The surface this binder covered on its target, a cyclic nucleotide-binding domain-containing protein, was made mostly of loops, with aromatic and aliphatic side chains lying among polar and charged ones. The binder was a helical miniprotein of 76 residues. All structures and binding effects described here were computed, not measured in a laboratory.

Target sequence: MKKVALTEAFASFDEHWSPRLAGELNGQAVKLAKVEGEFVWHQHEDADELFLVTSGELRIEFQHESDVVLQEGEFVIVPQGIEHRPVAENEAKILLFEPSETRNTGNVETEQTRTELKEIE

Starting binder: GKSMKQVLKELEIEIFNSKSKKDVQDIIERFYQEQLGMPKHANVLLFLKEKAKEYVDEGLSFETVRDKILGLIRML

The two are predicted to dock like this:
Amino acid sequence: MKKVALTEAFASFDEHWSPRLAGELNGQAVKLAKVEGEFVWHQHEDADELFLVTSGELRIEFQHESDVVLQEGEFVIVPQGIEHRPVAENEAKILLFEPSETRNTGNVETEQTRTELKEIE
Amino acid sequence: GKSMKQVLKELEIEIFNSKSKKDVQDIIERFYQEQLGMPKHANVLLFLKEKAKEYVDEGLSFETVRDKILGLIRML
């Protein structure tokens, strides 16, 4: 069991759009990412995804609903199948919570272990 | 057809095992062409294709291009 201090965890990497695994629980992953700019319209067919802003501002655009603007300390859960596009005009630090791909979709016979997310630290 | 999740997982594996900047771009191009019949899939792959071209045009190393593309895939 290890405490994660988010300020220190985010200080350990500089890459944008490069999620780091901070921990796993109950088949779900806690991921940290730094983001800036516009992502692509996409959806997760089989998973809900939580976006929590820890620093900065994140706008999440939707096709059939009003955009959601998240300030520091706010989150939204994007349901499976809902097309969305994250946009950060300036660097935002975010926490993501969603099913672990390694636990649910790993194929030991055909996959190298190096396809796993980079961990914090 | 395959789900976007399956397509992205297969792409991730191939990019992880890529050997050069050209290889990264060729892999993404092939996946993009294979998914043209699925507009939402094709749009995601076009984004990755354009990002790969941007990174290569910036003169980034093979390892940096590969790692940046892997990061984007893992955000999806």
């Amino acid at each position: 069991m290890k405490k994660v201090a988010l300020t220190e965890a985010f200080a350990s990497f500089d890459e944008h759009w490069s999620p780091r695994l901070a921990g796993e629980l109950n088949g779900q992953a806690v991921k940290l990412a730094k983001v800036e700019g516009e992502f692509v319209w996409h959806q997760h067919e089989d998973a809900d995804e939580l976006f929590l802003v820890t620093s900065g501002e994140l706008r999440i655009e939707f096709q059939h609903e009003s955009d959601v603007v998240l300030q520091e300390g706010e989150f939204v859960i994007v349901p499976q199948g809902i097309e969305h596009r994250p946009v950060a005009e300036n660097e935002a630090k975010i926490l993501l919570f969603e099913p672990s791909e390694t636990r649910n979709t790993g194929n030991v016979e055909t996959e190298q272990t190096r396809t796993e997310l980079k961990e914090i630290e | 057809g395959k789900s976007m999740k399956q397509v992205l997982k297969e792409l991730e594996i191939e990019i992880f095992n890529s050997k050069s900047k050209k290889d990264v771009q060729d892999i993404i191009e092939r996946f993009y062409q294979e998914q043209l019949g699925m507009p939402k899939h094709a749009n995601v792959l076009l984004f990755l294709k354009e990002k790969a071209k941007e990174y290569v045009d910036e003169g980034l190393s093979f390892e940096t291009v590969r790692d940046k593309i892997l990061g984007l895939i893992r955000m999806l």

In the starting model, the binder's Met75, on helix 4, rested against target Trp17, Pro19, Ala33, Phe39 and Leu96. Its neighbours and residues from helices 1 and 3 completed the interface. This starting design was the first running best.

## Lys5→Asn/Gly71→Ser

Basically, Lys5→Asn/Gly71→Ser left predicted binding where it was. On helix 1, position 5 traded contact with target Thr105 for a hydrogen bond to Asp46. On helix 4, Ser71 hydrogen-bonded to target Ser18, which glycine had only grazed. The binder also gained a hydrogen bond to the target backbone through Arg74 and lost one through Leu72. Neither replacement was kept.

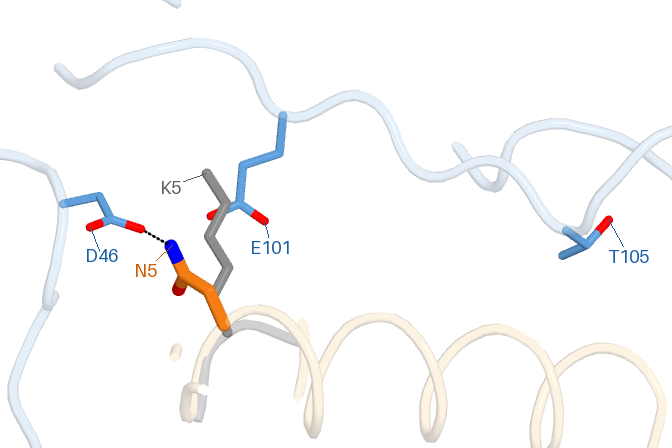
Lys5→Asn, with the old side chain in gray, the new one in orange, and target Asp46, Glu101 and Thr105 in blue. Throughout, dashed lines are the polar contacts of just the one model drawn; the text follows the consensus of the predictions, so the two can differ.

## Lys40→Met

The binder with Lys40→Met was a comparable predicted hit to the running best. On helix 3, lysine had skimmed target Gln43 and Glu83, whereas methionine settled against Gln43. The closer contact brought no clear benefit, so lysine stayed.

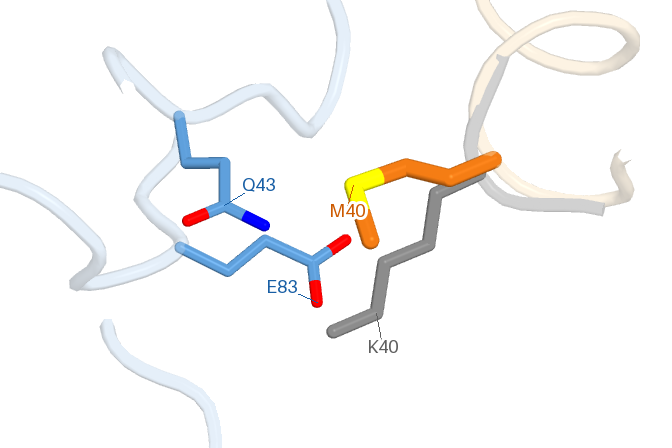
Lys40→Met beside target Gln43 and Glu83.

## Arg74→Leu

Here Arg74→Leu kept modelled binding steady. Leucine lay against target Pro19 and Leu117 just as arginine had, suggesting that arginine's hydrocarbon stem did much of the work at this helix 4 position. The replacement was not carried forward.

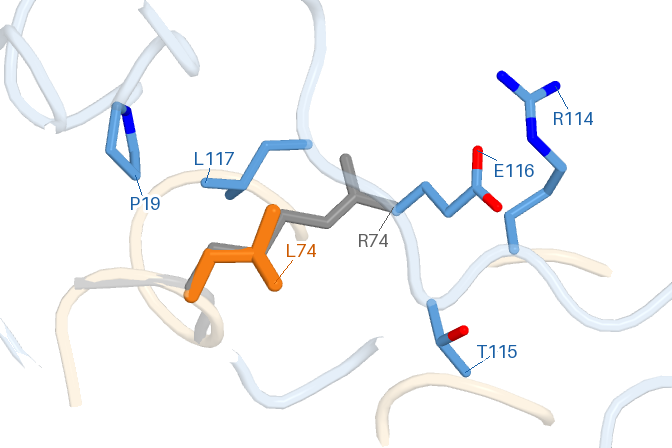
Arg74→Leu near target Pro19, Thr115 and Leu117.

## Ser3→His

Ser3→His pushed computed binding neither up nor down. The serine, in the binder's opening loop, had hardly reached target Glu45, while histidine touched it and formed a hydrogen bond. Such bonds compete with water, which may explain the lack of gain. Serine remained.

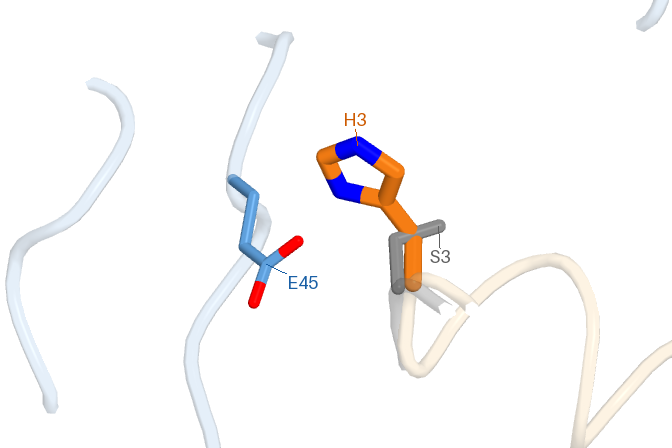
Ser3→His beside target Glu45.

## Val44→Ile/Phe47→Trp

The binder with Val44→Ile/Phe47→Trp was a stronger predicted hit and became the running best. Both positions lay on helix 3. Isoleucine pressed against target Val40 and His42, which valine had only brushed, and tryptophan took over phenylalanine's contacts with target Phe39 and Val40. Larger hydrophobic side chains probably covered this loop better, though neither replacement could be credited alone.

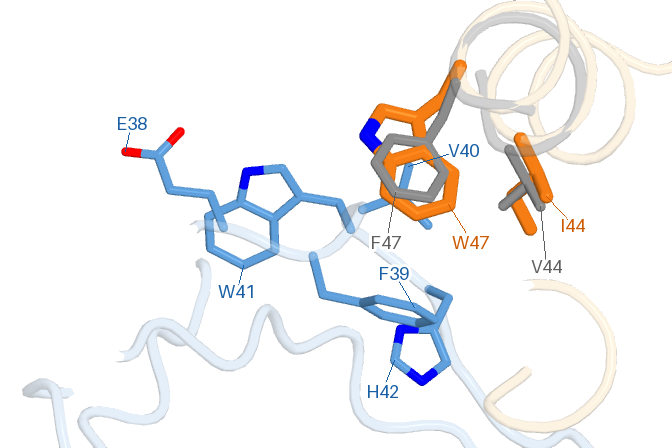
Val44→Ile/Phe47→Trp along the target loop from Glu38 to His42.

## Lys9→Asn/Leu76→Asn

Here Lys9→Asn/Leu76→Asn lowered predicted binding sharply and was dropped. No reliable bound arrangement emerged, leaving only the old contacts as clues. Lys9, on helix 1, had scarcely met target Glu101. The binder's terminal Leu76 had nestled against target Phe39 and His42, with a backbone hydrogen bond to His44, so losing its nonpolar side chain seemed the likelier cause.

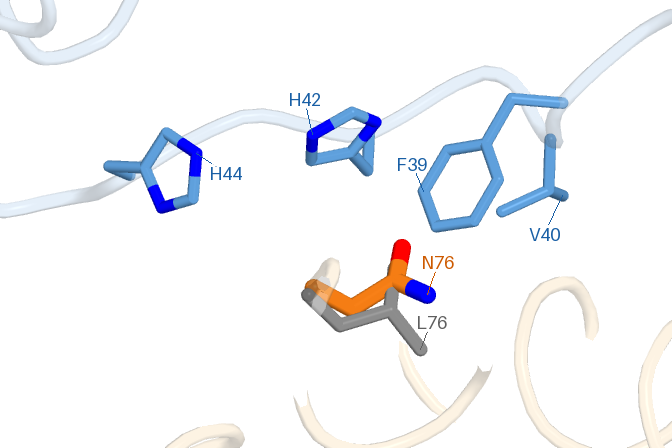
Leu76→Asn, laid onto the earlier design's pose, with target Phe39, Val40, His42 and His44.

## Lys9→Arg

Basically, Lys9→Arg made no difference to expected binding. Arginine turned a glancing contact with target Glu101 into a salt bridge, while the binder's Glu12 lost its hydrogen bond to target Thr115. The two changes may have cancelled out, and lysine was retained.

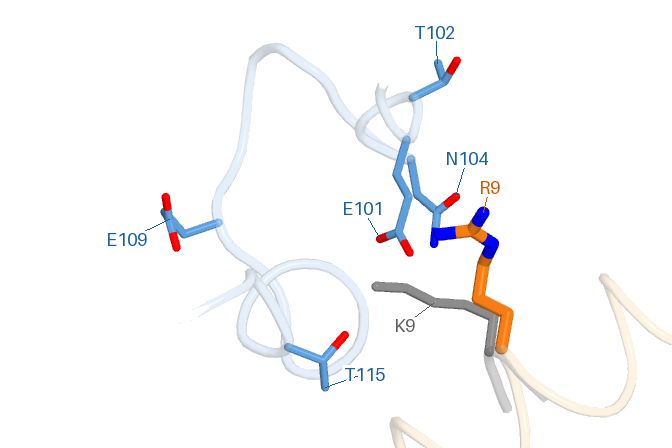
Lys9→Arg near target Glu101, Thr102 and Thr115.

## Trp47→Phe/Leu76→Asn

The binder with Trp47→Phe/Leu76→Asn was a far weaker predicted hit than the running best and was discarded. It could not be placed on the target with confidence. Phenylalanine at 47 had already sat against target Phe39 and Val40 in the starting design, so suspicion again fell on Asn76, although that replacement was never tried alone.

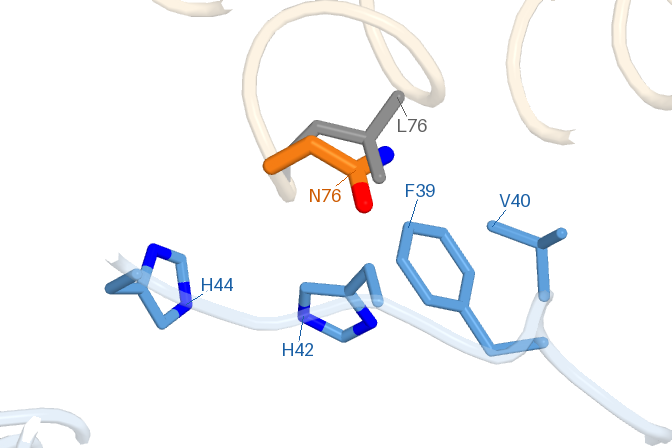
Leu76→Asn, superimposed on the earlier design's pose, beside target Phe39, His42 and His44.

## Glu12→Gln/Trp47→Arg

Here Glu12→Gln/Trp47→Arg greatly lowered computed binding, left the binder's placement uncertain, and was not kept. Glu12, on helix 1, had hydrogen-bonded to target Thr115, and Trp47 had covered target Phe39 and Val40. A charged arginine plausibly suited that nonpolar patch poorly, but Gln12 may have contributed too.

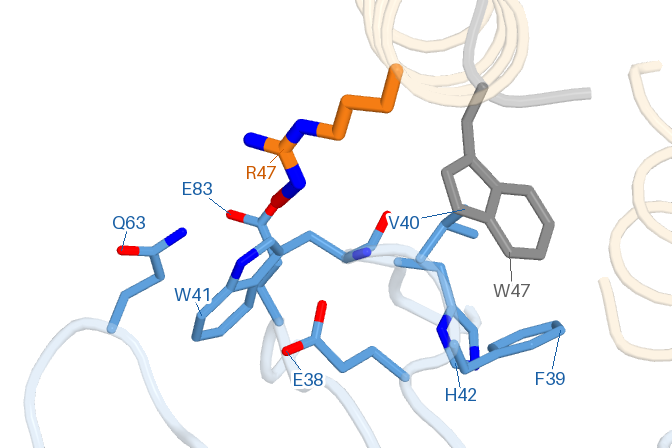
Trp47→Arg with target residues including Phe39, Val40 and His42.

## Leu72→Phe

Basically, Leu72→Phe pushed predicted binding a long way upward, giving a new running best. In the previous one, this helix 4 leucine had leaned on target Trp17 alone, whereas phenylalanine reached both Trp17 and Phe39. Its broad, flat ring probably fitted these aromatic neighbours better than a branched chain did.

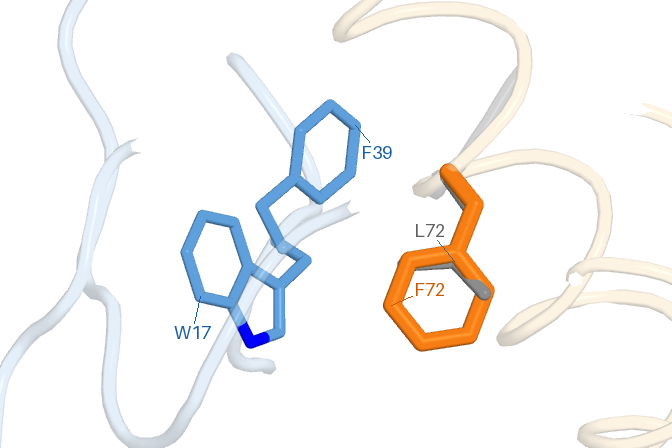
Leu72→Phe with target Trp17 and Phe39.

## Phe62→His

The binder with Phe62→His was a stronger modelled hit than the running best and took its place. Neither side chain at this helix 4 position made lasting contact with the target, so the contacts did not explain the gain.

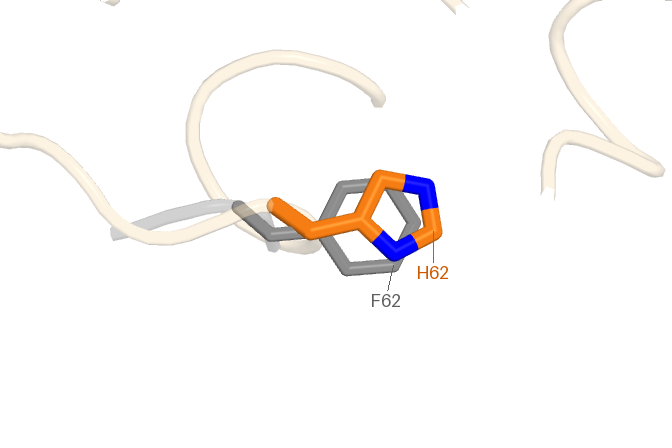
Phe62→His, with no target residue close enough to be drawn.

## Gly71→Gln

Here Gly71→Gln lowered expected binding steeply. Glycine had lightly touched target Trp17, Ser18 and Pro19. Glutamine lay against Ser18 and hydrogen-bonded to it, and the binder's Ile44 regained contact with target Val40 and His42. Despite those additions, the long side chain may have crowded helix 4 against the loop. Glycine stayed.

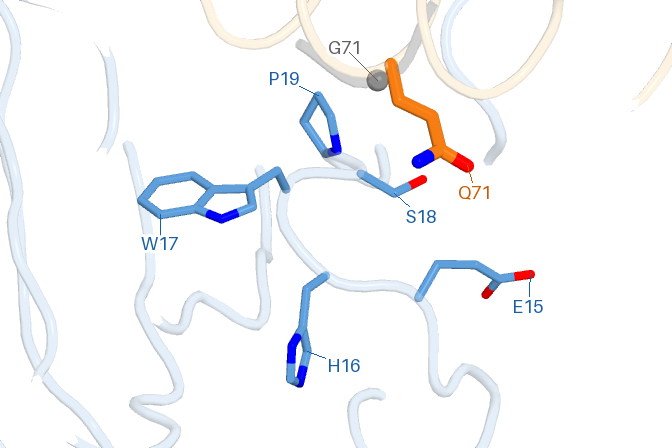
Gly71→Gln beside the target stretch from Glu15 to Pro19.

## Glu12→Gly/Gly71→Asn

Glu12→Gly/Gly71→Asn pushed predicted binding far downward and was set aside. Gly12 removed a like-charge pairing with target Glu101 but gave up contact with Thr115, and glycine tends to destabilize helices. Asn71 hydrogen-bonded to target Ser18, while the binder's Met75 lost touch with target Ala33 and Leu96. Bulk at 71 may have shifted helix 4, though either replacement could have done harm.

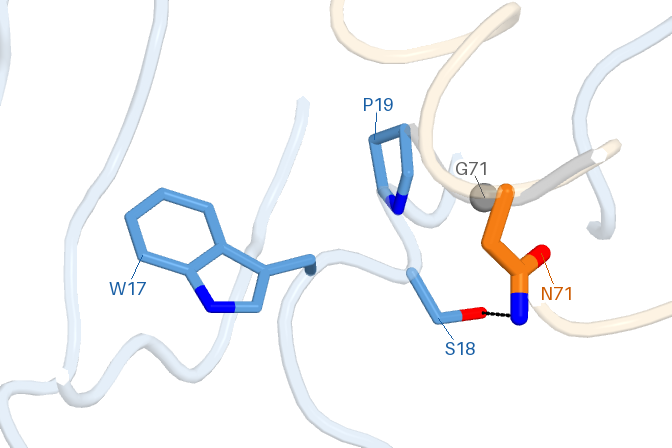
Gly71→Asn with target Trp17, Ser18 and Pro19.

## Gly71→Tyr

The binder with Gly71→Tyr was a much weaker computed hit than the running best and was rejected. Tyrosine reached well beyond glycine, touching target Glu15 and Ser18 and hydrogen-bonding to Lys118. However, the binder's Met75 again lost target Ala33 and Leu96. Position 71 appeared to have room for the small serine tried earlier, but little more.

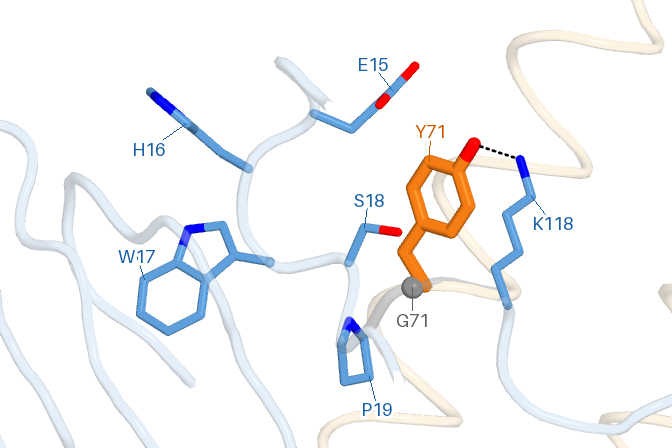
Gly71→Tyr near target Glu15, Ser18 and Lys118.

## Arg74→Glu

Here Arg74→Glu cut predicted binding severely, so arginine remained. Glutamate still touched target Pro19 and Leu117 and added a salt bridge with Lys31. But arginine's hydrogen bond to the backbone of target Thr115 disappeared, as did contact between binder Met75 and target Ala33. Since uncharged leucine had been tolerated in the starting design, the negative charge was the likelier problem.

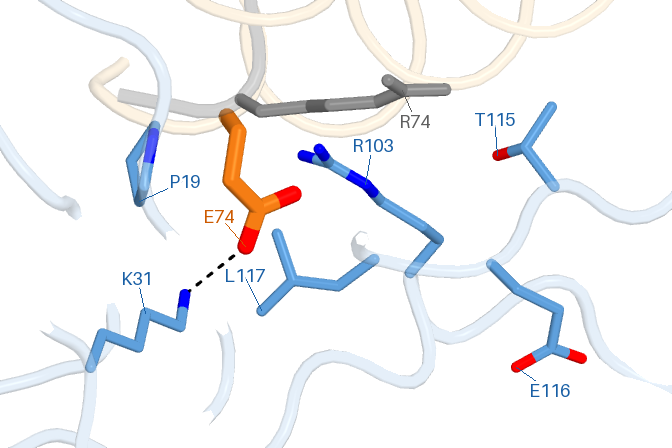
Arg74→Glu with target Pro19, Lys31, Thr115 and Leu117.

## Phe72→Ala

Basically, Phe72→Ala sent modelled binding far downward and was not adopted. Alanine made a backbone-to-backbone hydrogen bond with target Trp17, but the ring's contacts with Trp17 and Phe39 were gone. New contacts elsewhere did not compensate, supporting the idea that this aromatic site needed filling.

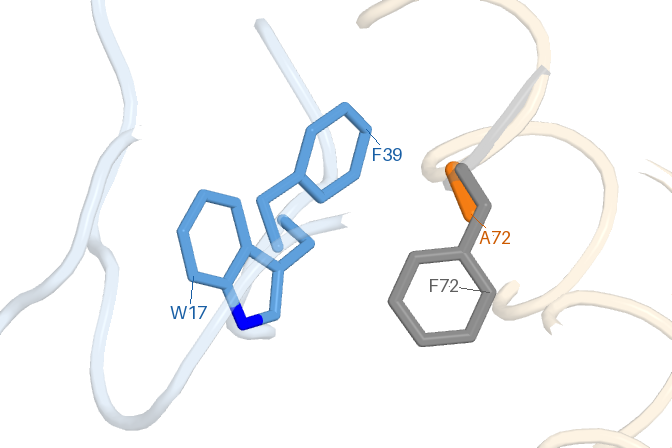
Phe72→Ala beside target Trp17 and Phe39.

## The overall best design

The best design carried Val44→Ile/Phe47→Trp/Phe62→His/Leu72→Phe. It was predicted to bind far better than the start, with a confidently modelled interface.

Final binder: GKSMKQVLKELEIEIFNSKSKKDVQDIIERFYQEQLGMPKHANILLWLKEKAKEYVDEGLSHETVRDKILGFIRML

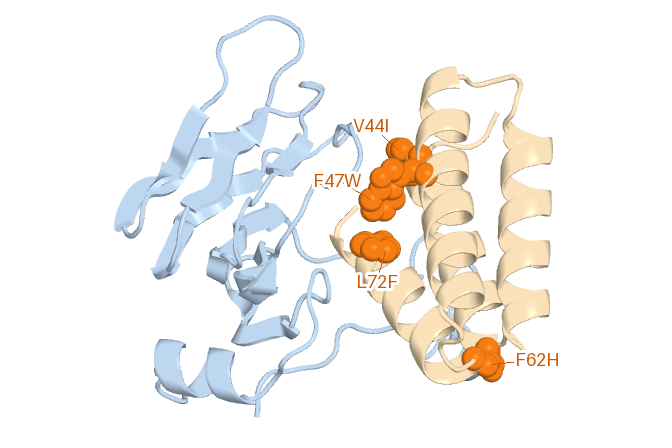
The final complex, with the target in pale blue, the binder in pale orange, and side chains that differ from the start as orange spheres.

## What this target wants from a binder

The predictions favored hydrophobic cover around target Trp17 and Phe39. On the binder, that meant phenylalanine at 72 touching both rings, Met75 reaching target Ala33 and Leu96, and leucine at 76, although Met75 itself was never varied. On helix 3, they favored Ile44 and Trp47 as a pair. Position 74 suited arginine or leucine against target Pro19 and Leu117, and His62 helped for no visible reason. Binder Glu12, Ile13 and Phe16 completed the interface along target Thr113 to Thr115.

The predictions disfavored side chains larger than serine at binder position 71, alanine at 72 and glutamate at 74. Less certainly, because they came in paired replacements, arginine at 47 and asparagine at 76 also looked worth avoiding. Extra hydrogen bonds and salt bridges brought little predicted benefit, and the clearest gain came from fuller contact with the target's aromatic rings.